# Reading a minibinder interface on cytidine deaminase

An arginine projects from a helix of the target, a Pseudomonadota cytidine deaminase, and meets acidic, polar and hydrophobic side chains of a 76-residue minibinder. All structures here are modelled, and each verdict on binding is a prediction drawn from them, not a measurement.

Target: MKPVETNGTRLTADERALVSAAKRARLRAHAHQSQFKVGAAARYGSEIVLGCNVESDSYGLTNCAERTAVFSAHASGVARKGLRMIAVIADSPEPVSPCGACRQVLFEQGGPDLRVIMCNTRGDVRVATLAELLPGGFRLETAPKRRAAATAKPRRATKHGPVHAP

Starting binder: MEEYKREAIDYTVKEYGVSPSEVDITSVKGNGNNLAIDASIELSEGVYLLLEFIFRRKKGSDRYKLIDVDPFELKN

In silico complex, binder last:
Amino acid sequence: MKPVETNGTRLTADERALVSAAKRARLRAHAHQSQFKVGAAARYGSEIVLGCNVESDSYGLTNCAERTAVFSAHASGVARKGLRMIAVIADSPEPVSPCGACRQVLFEQGGPDLRVIMCNTRGDVRVATLAELLPGGFRLETAPKRRAAATAKPRRATKHGPVHAP
Amino acid sequence: MEEYKREAIDYTVKEYGVSPSEVDITSVKGNGNNLAIDASIELSEGVYLLLEFIFRRKKGSDRYKLIDVDPFELKN
């Protein structure tokens, strides 16, 4: 019987790898508005997908590091492997925590048991599950599992051209 | 690349007094001119050292030379 993972627990080598990757990703952040650079590294199976925050001059178009990583994983097809853990790091007095919107996206993608490793650039670390960060998190179970039988005609696969390697 | 992973391990063993099996190589990334190798060790319970090794390609060569090691202590 294991207690819920909290700050002060051991980090696996896998989790340490994520912190290293997130630290490097942070250096690429585009944060001219806030000057607050965040790096993220998300583990999908054996793959690590990086993100960093990208701010826009336009109102409300800024993307968080965590969402950037999740979006990239979907675009590359790696998201099918399942999100198991994510590390985030920023220059902050306390280990940086995902914002509310990012917590919701992470909950949808990795569920309540997703491990979130939160760091600052001073080397402080806190680990939590997403359930701990977003108690009673919202997840729609409305993606029909053949529940919408009235419209259950199988869709033909959409046309896709050949994938060209570089 | 195995030679550079070995170099990173040997450095870590010598510098921090750990065994080779205690050193985890967590990433190897290159872009032609630079090669970065990430390693980590557990110094004590809840205290870790993350090491980034930066190698730079020698001019006119397919070999790299270690130019920097960036330690980062991670603690609860």
């Amino acid at each position: 019987m294991k207690p819920v993972e909290t700050n002060g627990t051991r980090l696996t080598a896998d989790e340490r790898a994520l912190v290293s990757a997130a630290k490097r990703a942070r250096l690429r952040a585009h944060a001219h508005q806030s000057q607050f650079k965040v790096g993220a590294a998300a583990r999908y199976g054996s793959e690590i997908v990086l993100g960093c925050n990208v701010e826009s001059d336009s109102y409300g178009l800024t993307n968080c590091a965590e969402r950037t990583a999740v979006f990239s994983a979907h675009a590359s097809g790696v998201a099918r492997k399942g999100l198991r853990m994510i590390a985030v790091i920023a220059d902050s007095p306390e280990p940086v925590s995902p914002c509310g919107a990012c917590r919701q996206v992470l909950f949808e993608q990795g569920g309540p048991d997703l491990r979130v490793i939160m760091c600052n650039t001073r080397g402080d670390v806190r680990v939590a599950t997403l359930a701990e960060l977003l108690p009673g998190g919202f997840r729609l179970e409305t993606a029909p599992k053949r529940r919408a039988a009235a419209t259950a005609k199988p869709r033909r696969a959409t046309k896709h051209g050949p994938v060209h390697a570089p | 690349m195995e030679e550079y992973k070995r170099e990173a391990i040997d450095y870590t063993v010598k510098e921090y007094g750990v065994s080779p099996s205690e050193v985890d190589i967590t990433s190897v990334k290159g872009n032609g001119n630079n090669l970065a190798i990430d390693a980590s060790i557990e110094l004590s319970e809840g205290v870790y050292l993350l090491l980034e090794f930066i190698f730079r390609r020698k001019k006119g060569s397919d070999r790299y030379k270690l130019i920097d090691v960036d330690p980062f202590e991670l603690k609860n």

That arginine is target Arg16. Each trial makes substitutions in the template, the best binder so far.

## The sheet against the target helix

Problem 1. What does Asn31Glu/Asp38Pro do?

Solution. Predicted affinity rises, and this becomes the template. Pro38 gives up aspartate's salt bridge to target Arg24 and rests on target Ala17. Position 31, previously without a steady partner, now pairs with target Arg24 and Arg28, so the acid may be better placed there.

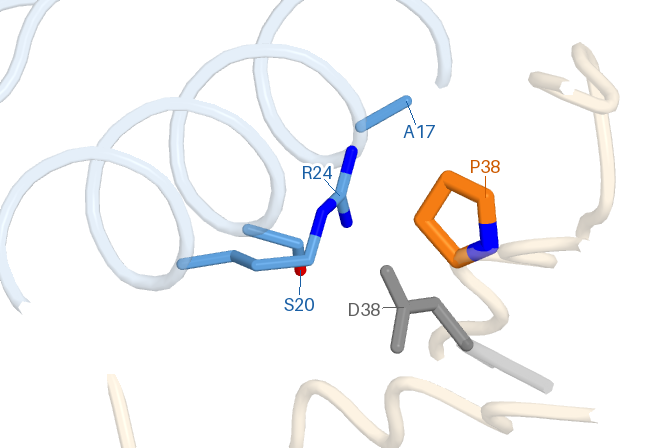
Asp38Pro near target Ala17, Ser20 and Arg24, with the old side chain gray, the new orange and target residues blue. Each close-up shows one of several predicted models, with close polar atoms joined by dashes; some don't hold up in repeat predictions, and the text doesn't count them.

Problem 2. How does Ala36Leu/Lys75Ser fare?

Solution. Predicted binding is greatly reduced, with no reliable pose. Ala36 grazes target Arg24, so leucine might crowd it, while Lys75 hydrogen-bonds to the backbone of target Arg122 and Gly123. Either change could be responsible.

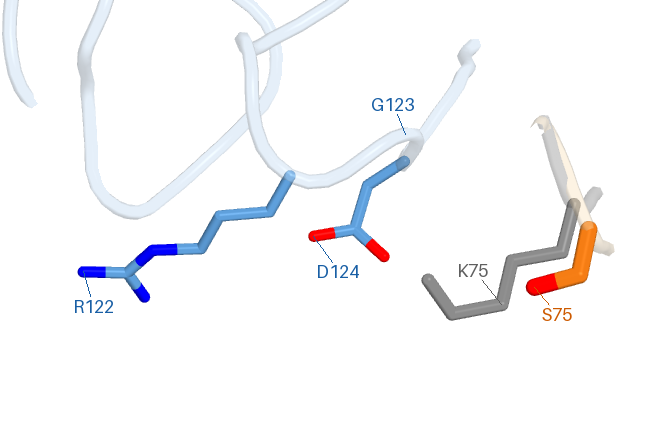
Lys75Ser, overlaid on the template's pose, near target Arg122, Gly123 and Asp124.

Problem 3. What follows from Glu52Asp/Ile54Leu/Phe72Leu?

Solution. Predicted affinity falls. Asp52 keeps the salt bridge to target Arg24, and Leu54 leans on that arginine, but binder Glu31 loses its bridge there. Leu72 lacks phenylalanine's contact with target Ile89, suggesting that the ring's reach matters.

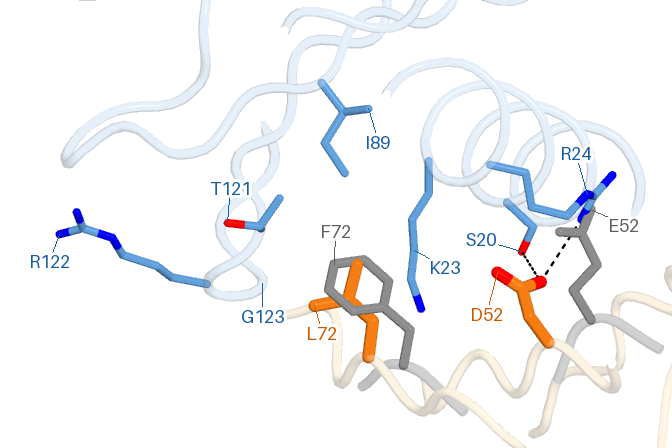
Phe72Leu and Glu52Asp with target Lys23, Arg24 and Ile89.

## Around target Arg16 and the flanking loops

Problem 4. What is the effect of Thr26Ile/Tyr48Leu?

Solution. The variant is predicted to bind far worse and cannot be placed confidently. Both substitutions remove hydroxyls, plausibly costing the hydrogen bonds from Thr26 to target Asp14 and from Tyr48 to the backbone of target Leu11.

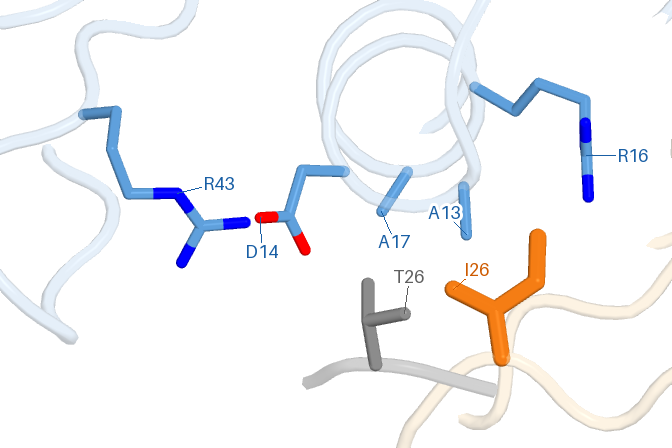
Thr26Ile near target Ala13 and Asp14.

Problem 5. And Tyr48Arg/Leu50Phe?

Solution. Predicted affinity falls sharply, leaving the pose uncertain. Both original residues lie against target Arg16. A new arginine might repel it, and phenylalanine might overfill the space beside target Val19.

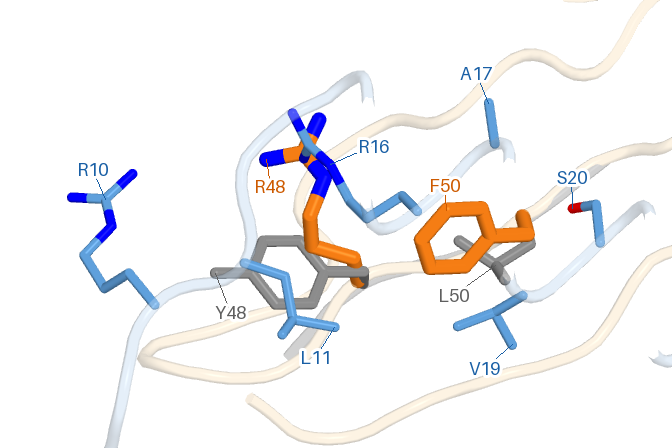
Tyr48Arg/Leu50Phe, overlaid on the template's pose, near target Leu11, Arg16 and Val19.

Problem 6. How does Glu73Gln/Lys75Glu compare?

Solution. Predicted binding is much reduced, without a dependable pose. Glu73 only brushes the target loop that Lys75 hydrogen-bonds to. An acid at 75 might be repelled by nearby target Asp124.

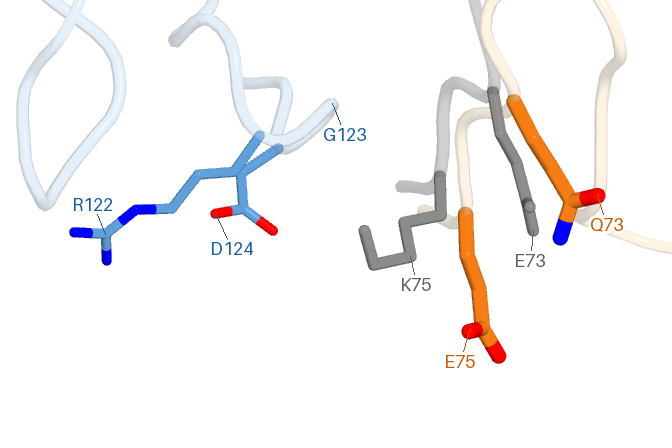
Glu73Gln/Lys75Glu, overlaid on the template's pose, beside target Arg122 and Asp124.

## Acids and aromatics across the binding face

Problem 7. What happens with Asp24Glu/Glu52Asp?

Solution. Predicted affinity rises greatly, and both enter the template. Each acid keeps its salt bridge, Glu24 to target Arg16 and Asp52 to target Arg24. Binder Lys29 gains packing against target Ile48, and binder Ala36 against target Arg24. These modest shifts do not readily explain so large a gain.

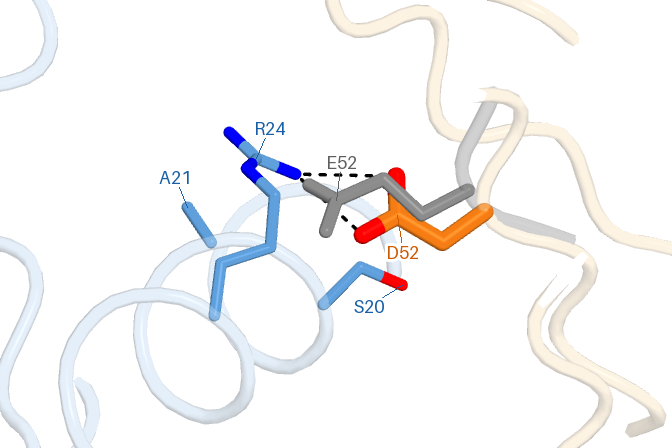
Glu52Asp beside target Ser20, Ala21 and Arg24.

Problem 8. What about Thr26Phe/Tyr48Gln?

Solution. This pair is predicted to bind much worse. Phe26 shifts to target Arg16 and Ala17, losing threonine's hydrogen bond to target Asp14. Gln48 still bonds to the backbone of target Leu11 but no longer packs against that residue, a job probably better suited to a ring.

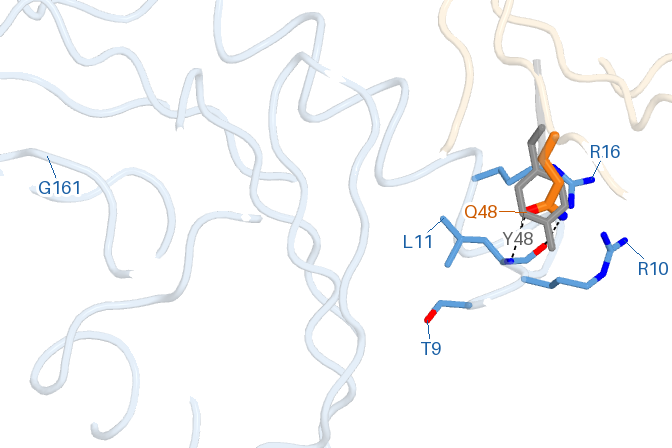
Tyr48Gln with target Arg10, Leu11 and Arg16.

Problem 9. Where does Tyr48Met/Phe72Ser/Lys75Tyr lead?

Solution. Predicted affinity falls steeply, and no trustworthy pose emerges. Methionine lacks Tyr48's hydroxyl, and serine seems too small to cover target Lys23, Ile89, Thr121 and Gly123 as Phe72 does. The share due to Tyr75 is unknown.

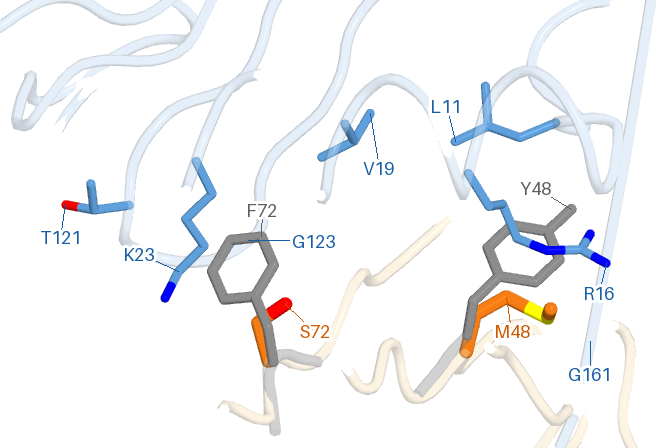
Phe72Ser and Tyr48Met, overlaid on the template's pose, near target Leu11, Arg16 and Lys23.

Problem 10. What does Tyr16Leu/Glu73Asp/Lys75Arg do?

Solution. Predicted binding is greatly reduced, and the placement is unreliable. Charges are conserved and binder Tyr16 has no steady target partner, so the contacts offer little explanation. Replacing that helix residue might disturb the binder's own fold.

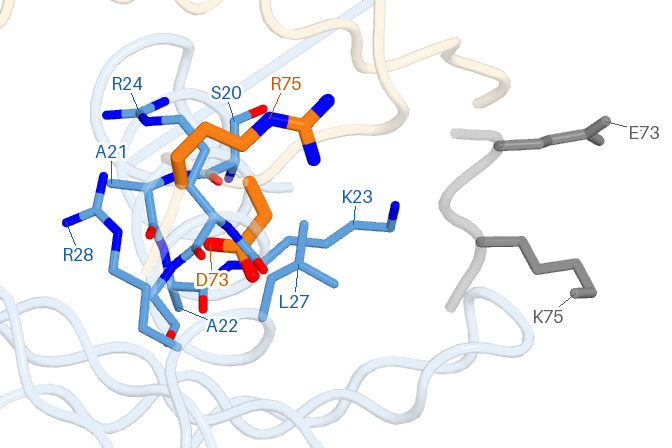
Lys75Arg and Glu73Asp, overlaid on the template's pose, with target Lys23, Arg24 and Arg28 drawn.

Problem 11. How does Ser40Asp/Leu50Thr fare?

Solution. It is predicted to bind far worse, with no convincing pose. Aspartate could in principle pair with target Arg16, but may fit less well than the small, hydrogen-bonding Ser40. Threonine offers less hydrophobic surface than leucine for target Arg16 and Val19.

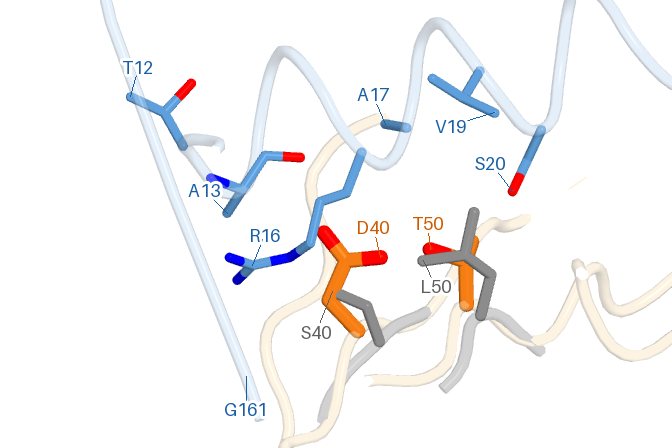
Ser40Asp/Leu50Thr, overlaid on the template's pose, near target Arg16 and Val19.

## The first strand and the tail

Problem 12. What comes of Glu24Asp/Lys29Met/Asn76Thr?

Solution. Predicted binding is improved, and all three join the template. Met29 loses lysine's hydrogen bond to the backbone of target Ile48 but nestles against target Ala21 as well as Ile48 and Leu50, a nonpolar patch that plausibly suits it. Thr76 keeps the bond to target Thr9's backbone, while its packing moves from target Val125 to Thr9 and Leu11. Asp24 retains the bridge to target Arg16.

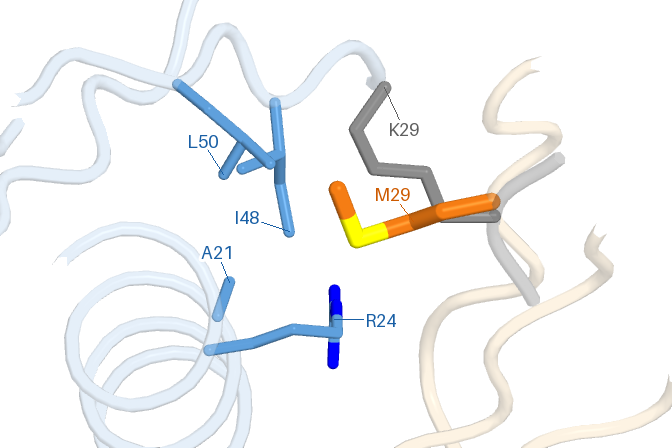
Lys29Met with target Ala21, Ile48 and Leu50.

Problem 13. And Met29Glu/Pro38Asn/Glu45Asp?

Solution. Predicted affinity falls sharply. Glu29 leaves the nonpolar patch, Asn38 moves from target Ala17 to Ser20, and binder Thr26 loses its bond to target Asp14. A new salt bridge from Asp45 to target Arg10 apparently cannot compensate.

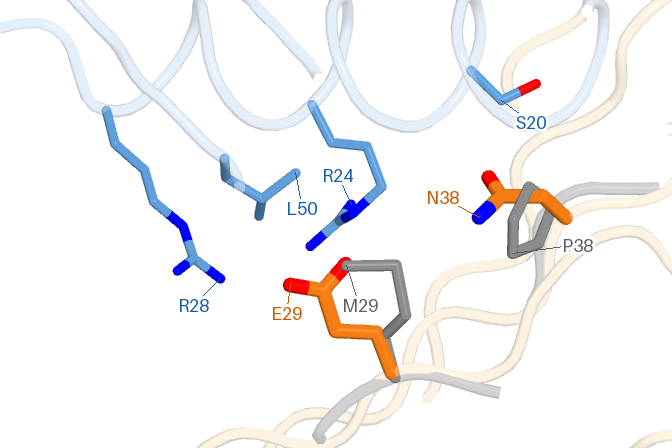
Met29Glu and Pro38Asn near target Ser20, Arg24 and Leu50, with the template overlaid on the new pose.

Problem 14. What is the effect of Asp24Glu/Glu73Val?

Solution. Predicted binding is essentially unchanged, so the template stays. Either acid reaches target Arg16, and position 73 only skims target Arg122 and Gly123 with either side chain.

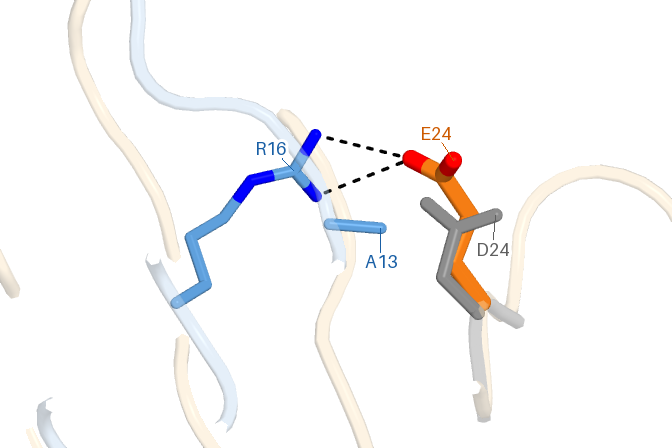
Asp24Glu beside target Ala13 and Arg16.

Problem 15. How does Ala36Glu/Thr76Asn compare?

Solution. Predicted affinity falls. Glu36 touches target Arg24 without forming a salt bridge, and binder Asp52 loses its own, perhaps because the acids crowd each other. Asn76 trades threonine's hold on target Thr9 and Leu11 for contact with target Gly8.

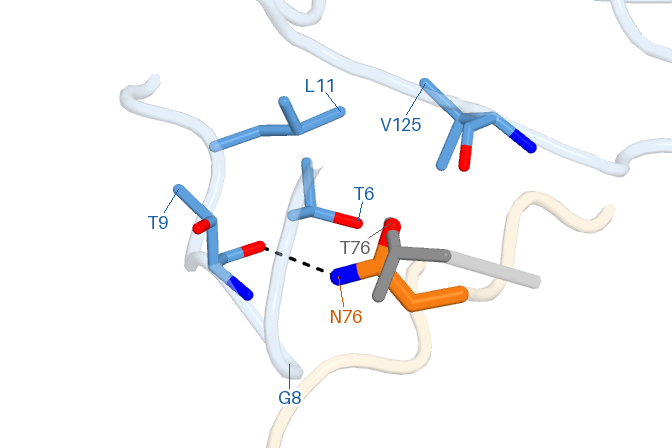
Thr76Asn near target Gly8, Thr9 and Leu11.

Problem 16. What happens with Gly46Asn/Glu73Ile/Thr76Gln?

Solution. Predicted affinity holds about level, and the template is retained. Asn46 and Ile73 hardly reach the target. Gln76 gains a hydrogen bond to the backbone of target Leu11 while binder Tyr48 loses one, possibly an even exchange.

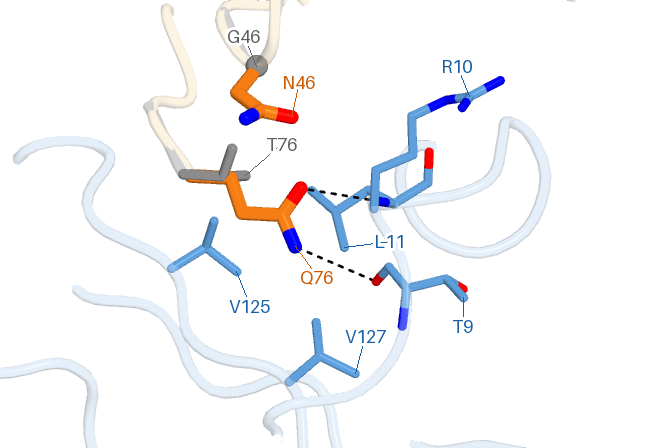
Thr76Gln and Gly46Asn near target Thr9, Arg10 and Leu11, with the template overlaid on the new pose.

Problem 17. What does Glu31Ser/Leu50Phe/Glu73Ile do?

Solution. Predicted binding is much reduced, with no reliable pose. Serine cannot reproduce Glu31's salt bridges to target Arg24 and Arg28, and phenylalanine may crowd target Arg16 and Val19. Ile73, tolerated in the previous trial, is a less likely cause.

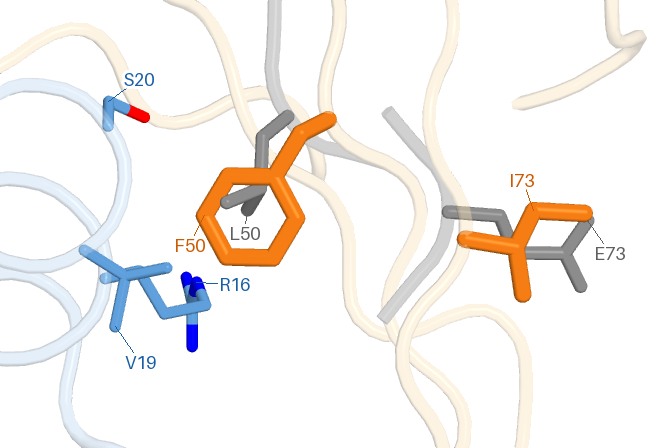
Leu50Phe and Glu73Ile, with target Arg16, Val19 and Ser20 drawn.

## The whole interface

The best design comes from trial 12 and is predicted to bind far better than the start. It carries Lys29Met/Asn31Glu/Asp38Pro/Glu52Asp/Asn76Thr.

Final binder: MEEYKREAIDYTVKEYGVSPSEVDITSVMGEGNNLAIPASIELSEGVYLLLDFIFRRKKGSDRYKLIDVDPFELKT

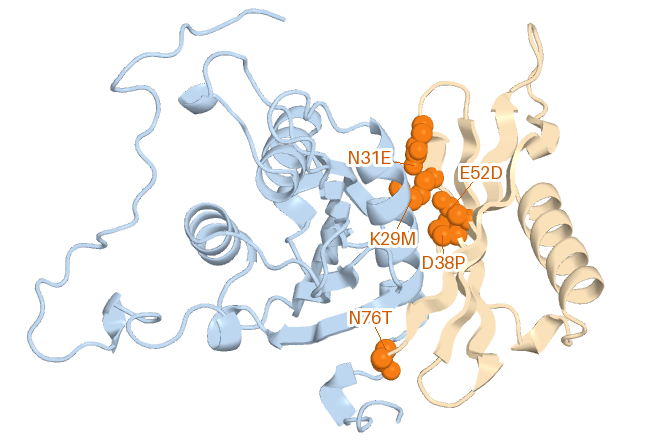
The final complex, with the target pale blue, the binder pale orange and side chains that differ from the start as orange spheres.

Because substitutions come in groups, individual preferences remain inferences. The predictions favor binder acids facing the target helix's basic residues: aspartate or glutamate at 24 for Arg16, Glu31 for Arg24 and Arg28, Asp52 for Arg24, and the unvaried Asp70 for Lys23.

They also favor hydrophobic packing from binder Met29, Pro38, Tyr48, Leu50, Phe72 and the unvaried Leu74, with small hydrogen-bonding side chains at 26 and 40 and threonine or glutamine at 76. Position 73 appears permissive, whereas every variant replacing Lys75 fares badly in the models. The predictions argue against a charge at 29, added bulk at 36, a larger or more polar residue at 50, and loss of the rings at 48 and 72.